# Nanobody changes at a helix-turn-helix surface

The site on this helix-turn-helix domain-containing protein from Planctomycetia poses a mixed chemical problem. Aliphatic and aromatic side chains lie beside basic residues and loop backbone, so a binder must cover nonpolar surface without stranding polar groups. All structures and binding outcomes here come from computer prediction, not measurement.

Target: MQSHNANVVPAAAALITVAELANLLGVSVRTVWRKESTGYLPHPVRIGGLVRWRRNEIMQWIEDGCPKPGKQ

Starting nanobody: DVQLQASGGGSVQAGGSLRLSCVASQNTEDLFVMGWYRQVPGSQRERVALIVGKLKLYAGSVEGRFTISRDNAKNSIYLQMNNLKPEDSAVYYCRADDEDDYWGQGTQVTVSS

Numbering is sequential along each chain and follows no antibody scheme. Changes are always in the binder, and each round is compared with the parent sequence, the best design so far.

At the start, binder F32 in CDR1 rests against target L25, K35, Y40 and W61. CDR2 meets the target around G26 and I62, while CDR3 residues D97 and D98 form salt bridges with target K68 and K35, respectively.

## Round 1: V52→T/G53→A/L57→F

These CDR2 changes give a large predicted gain and are carried forward. F57 keeps leucine's contacts with target I62 and E63 and adds M59, while A53 settles against target G26. T52 gives up valine's packing on target C66, which binder F32 now reaches. Broader nonpolar coverage may explain the gain, although no single change is isolated.

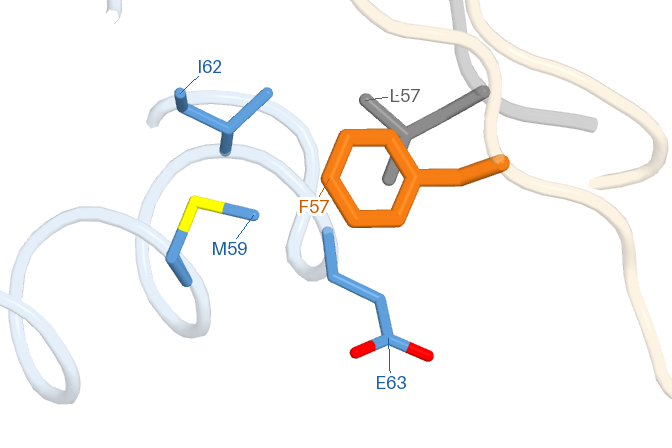
L57→F near target M59, I62 and E63, with the old side chain gray, the new one orange and target residues blue. The close-ups each come from a single predicted structure, whose polar contacts are dashed; the text goes by what most predictions agree on, which may be fewer bonds.

## Round 2: K56→T

Predicted affinity is essentially unchanged, and the parent sequence stays. Neither lysine nor threonine at this CDR2 position makes steady contact with the target.

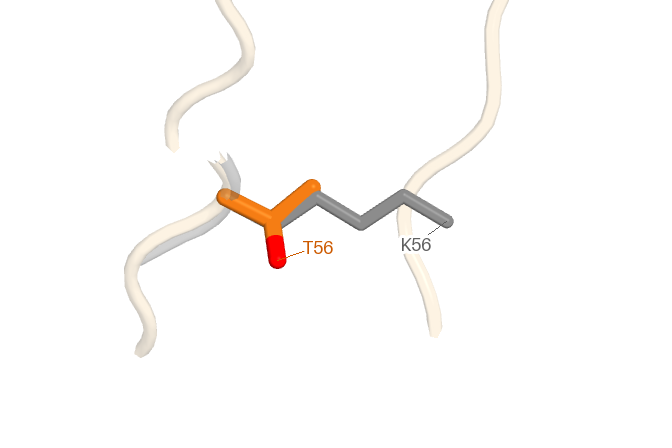
K56→T, with no target residue close enough to draw.

## Round 3: T52→S/R95→N/D97→T/E99→K

A large predicted loss follows, with no reliable binding pose. In the parent sequence, R95 hydrogen-bonds to the backbone of target G65, and D97 and E99 pair with target K68 and K35. Removing both acids and placing a lysine near these positive charges plausibly creates repulsion.

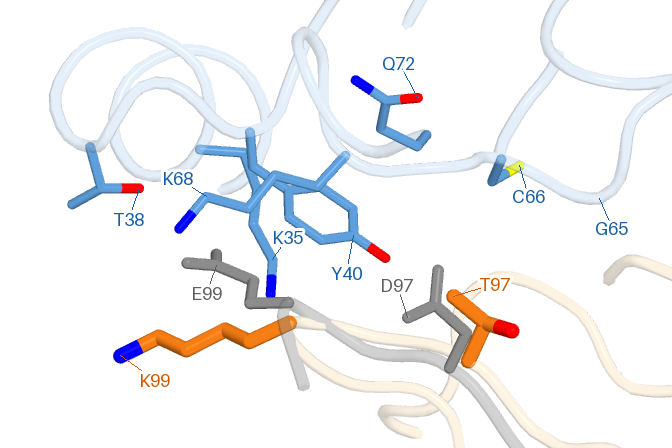
E99→K and D97→T near target K35, T38, Y40 and K68.

## Round 4: L55→K

This CDR2 change is expected to reduce affinity and is dropped. Leucine lies against target M59, whereas lysine, in a shifted pose, hydrogen-bonds to the backbone of target N23 and lies along L25 and G26. Binder F32 loses target Y40 and binder V33 loses C66, which may outweigh the new polar contacts.

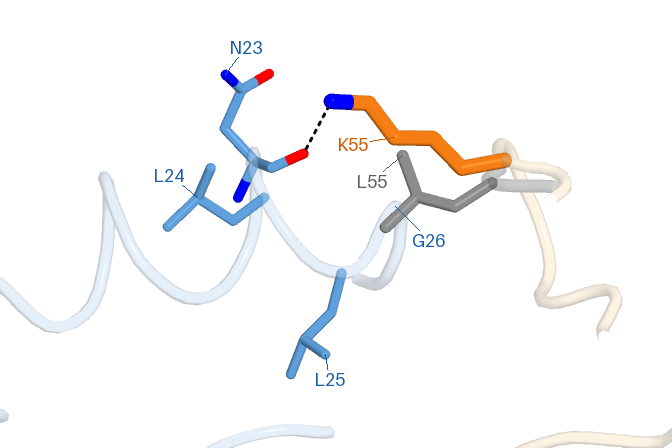
L55→K near target N23, L24, L25 and G26, with the old binder laid onto the new pose.

## Round 5: V33→I/K54→D/E99→D

The predicted loss is large, and the complex has no dependable pose. In the parent sequence, V33 touches target C66, K54 hydrogen-bonds to target N23, and E99 engages target K35, T38, Y40 and K68. Added bulk, charge reversal and a shorter acid arrive together, so the cause is unresolved.

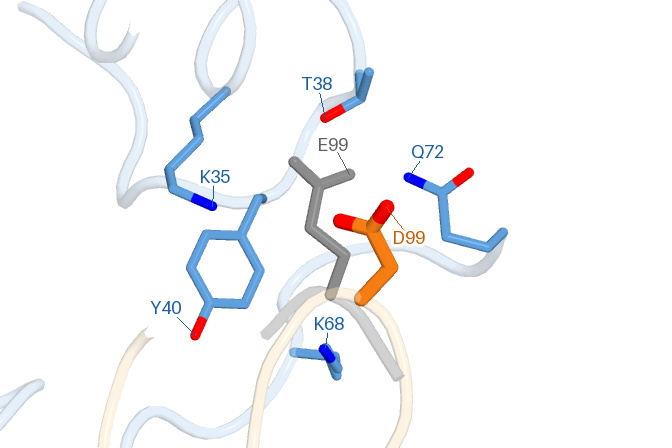
E99→D near target K35, T38, Y40 and K68, with the variant laid onto the parent's pose.

## Round 6: F32→E/T52→Y/K54→F/R95→L

This combination is expected to reduce affinity sharply and yields no credible pose. Glutamate replaces a ring nestled among target L25, Y40 and W61, where burying a charge is probably costly. L95 also cannot supply arginine's hydrogen bond to target G65, and CDR2 must accommodate two new rings.

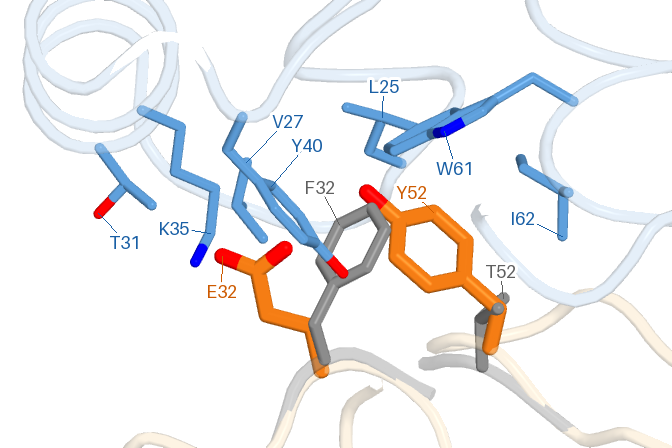
F32→E and T52→Y near target L25, Y40, W61 and I62, with the variant laid onto the parent's pose.

## Round 7: D30→N/L55→K/D97→S/E99→D

The result is a predicted gain, and this variant becomes the parent sequence. The pose shifts. S97 gives up the salt bridge to target K68 and hydrogen-bonds to target Y40. D99 retains target K35 and its backbone bond to K68 but releases T38 and Y40. K55 again reaches target N23, L25 and G26, and N30 only grazes target R34. Binder F32 adds target T31, while framework Y37 and R47 engage target G65.

Because L55→K alone gives a predicted loss, its value appears to depend on the accompanying changes.

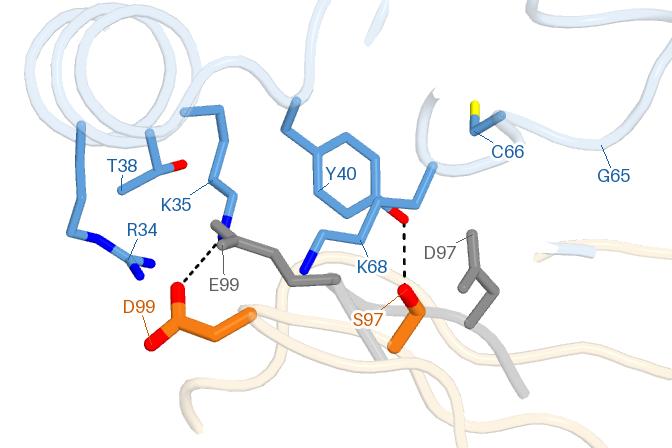
E99→D and D97→S near target K35, T38, Y40 and K68.

## Round 8: F32→I/K54→T/S97→A

A large predicted loss rules these changes out. In a shifted pose, I32 keeps much of the ring's contact and adds target C66, but loses V27 and T31. T54 bonds to the backbone of target L24 instead of G26, and A97 lacks the hydroxyl for target Y40. Binder Y37, R47 and L50 also release target G65, suggesting poorer seating overall.

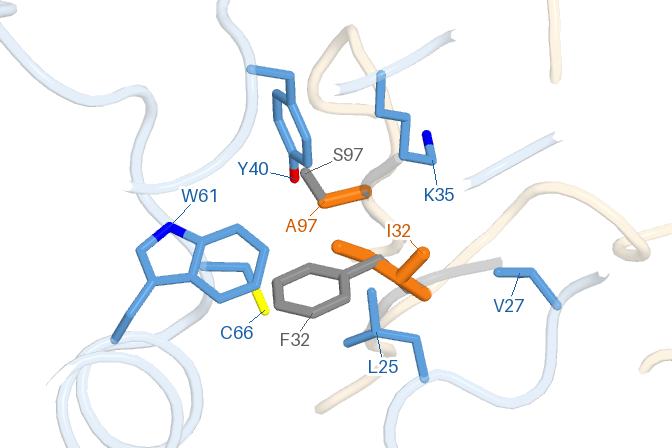
F32→I and S97→A near target L25, V27, Y40 and W61, with the old binder laid onto the new pose.

## Round 9: K54→F/D98→E/D99→W/D101→I

Expected affinity falls steeply, and no trustworthy pose emerges. In the parent sequence, D98 forms salt bridges with target R34 and K35, and D99 also pairs with K35. Replacing two CDR3 acids with hydrophobic residues and lengthening another probably suits this basic patch poorly, though the change beside target G26 at binder position 54 may contribute.

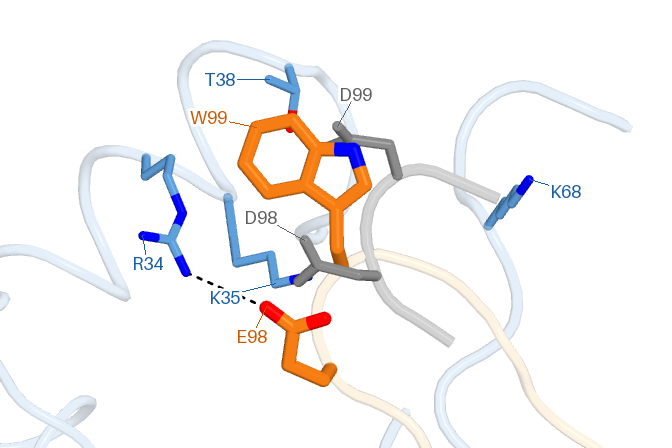
D99→W and D98→E near target R34, K35, T38 and K68.

## Round 10: N30→D/T52→I/A53→S/K56→T

These changes bring a large predicted loss. I52 touches target L25 but lacks threonine's hydrogen bonds to the L25 and G26 backbone. S53 gains a bond to target G26, yet binder K54 loses its own, and binder F32 leaves target L25 and V27. D30 and T56 make no steady contact. The missing hydroxyl at position 52 is a plausible, unisolated cause.

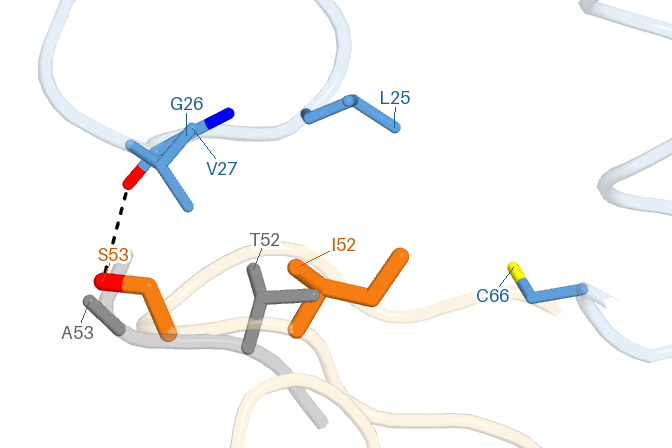
T52→I and A53→S near target L25, G26, V27 and C66.

## Round 11: L50→M/F57→N/S97→K/D99→E

The variant shows a large predicted loss and no convincing pose. N57 removes the ring covering target L25 and I62, and K97 replaces the hydroxyl bonded to target Y40 with a positive charge near target lysines. Either could be disruptive, as could the longer side chains at binder positions 50 and 99.

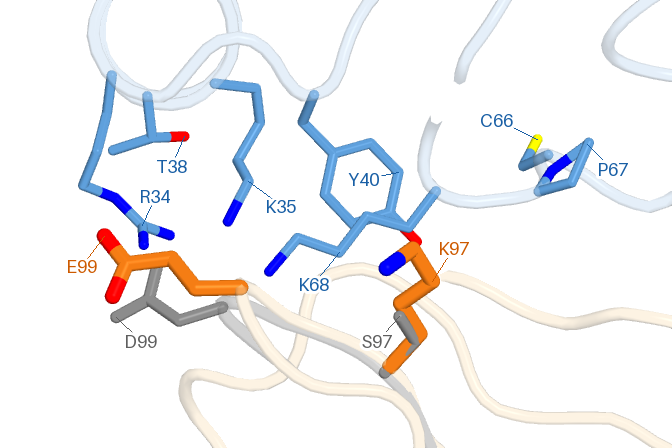
D99→E and S97→K near target K35, Y40 and K68, with the variant laid onto the parent's pose.

## Round 12: T52→I/K55→L/S97→N

This set is expected to reduce affinity greatly, and its pose is uncertain. It alters the side chains bonded to target L25 and G26 (T52), N23 (K55) and Y40 (S97). Isoleucine and leucine cannot replace those bonds, which suggests that this pose relies on polar anchoring.

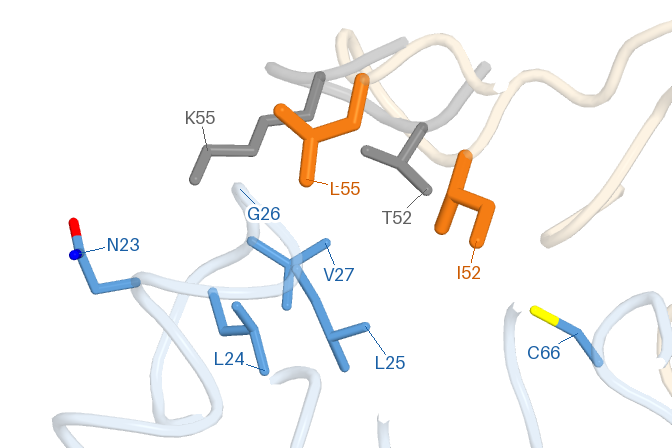
K55→L and T52→I near target N23, L25, G26 and V27.

## Round 13: E29→D

The prediction shows no appreciable change, so the parent sequence is retained. Shortening this CDR1 acid preserves its charge, and neither form steadily touches the target.

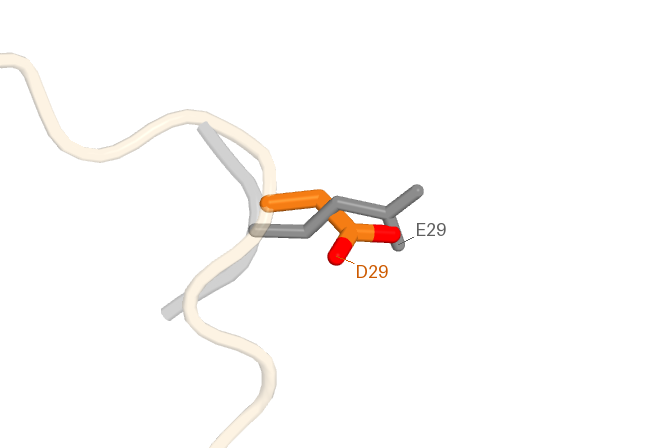
E29→D, with no target residue close enough to draw.

## Round 14: L50→I/R95→S/D98→F

The predicted loss is large, with no well-defined pose. Serine is probably too short to reproduce R95's hydrogen bonds to target Y40 and the G65 and C66 backbone. F98 cannot form salt bridges with target R34 and K35, and I50 reshapes the side chain against target G65.

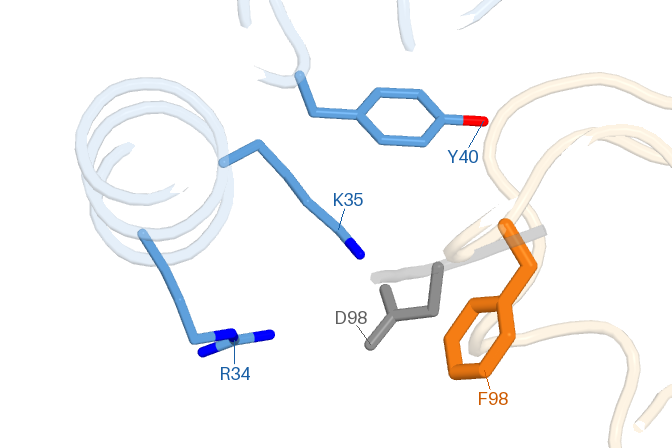
D98→F near target R34, K35 and Y40.

## Round 15: K56→T

On the current parent sequence, this change again leaves expected affinity level and is not adopted. Binder position 56 still has no lasting target contact.

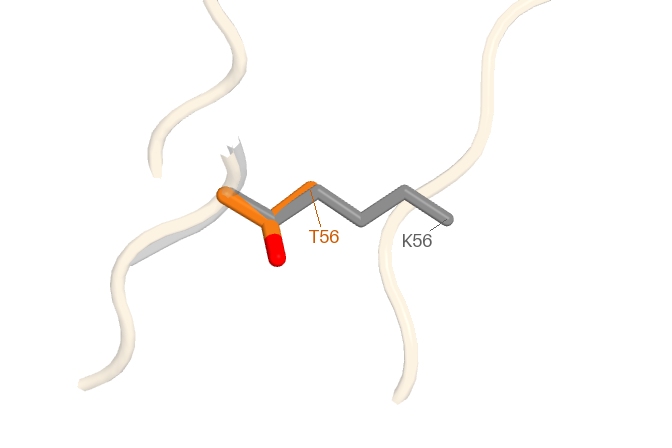
K56→T, with no target residue near enough to show.

## Round 16: L31→F

This CDR1 change is expected to enhance affinity and is kept. Neither side chain steadily touches the target, so direct contact does not explain the gain. Binder L50 newly meets target C66 and binder D101 meets K68, hinting at an indirect adjustment.

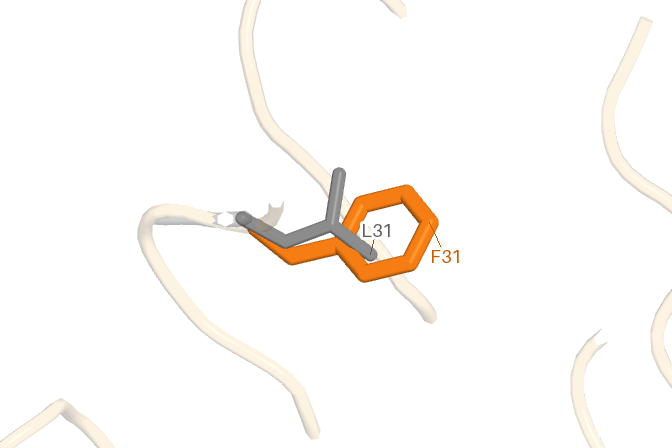
L31→F, with no target residue close enough to draw.

## The resulting design

The best design combines rounds 1, 7 and 16, with a confidently modelled interface and a large predicted gain over the start.

Final nanobody: DVQLQASGGGSVQAGGSLRLSCVASQNTENFFVMGWYRQVPGSQRERVALITAKKKFYAGSVEGRFTISRDNAKNSIYLQMNNLKPEDSAVYYCRASDDDDYWGQGTQVTVSS

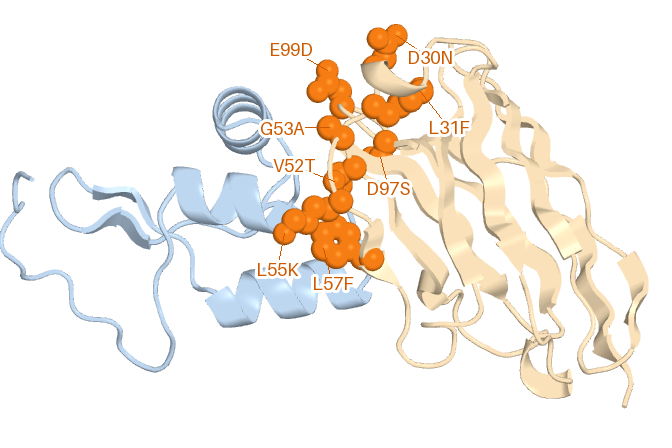
The final complex, with the target pale blue, the binder pale orange and side chains differing from the start as orange spheres.

## What the predictions favor

The predictions favor aromatic cover on the target's nonpolar surface: binder F32 against L25, V27, Y40 and W61, and binder F57 against L25 and I62. In CDR3 they favor acids at 98 and 99 facing target R34 and K35, and a small hydroxyl at 97 for target Y40.

Target backbone supplies further anchors. Binder T52 and the backbone of K54 bond to the L25–G26 segment, while binder Y37, R47 and R95 bond along I62–C66. Lysine at binder position 55 is favored only in combination, phenylalanine at 31 appears to help indirectly, and positions 29 and 56 tolerate the changes tried.

Predicted losses argue against a charge at binder position 32, positive or bulky hydrophobic residues at 97–99, loss of R95, and isoleucine in place of T52. These cautions come from grouped changes, so each remains an inference.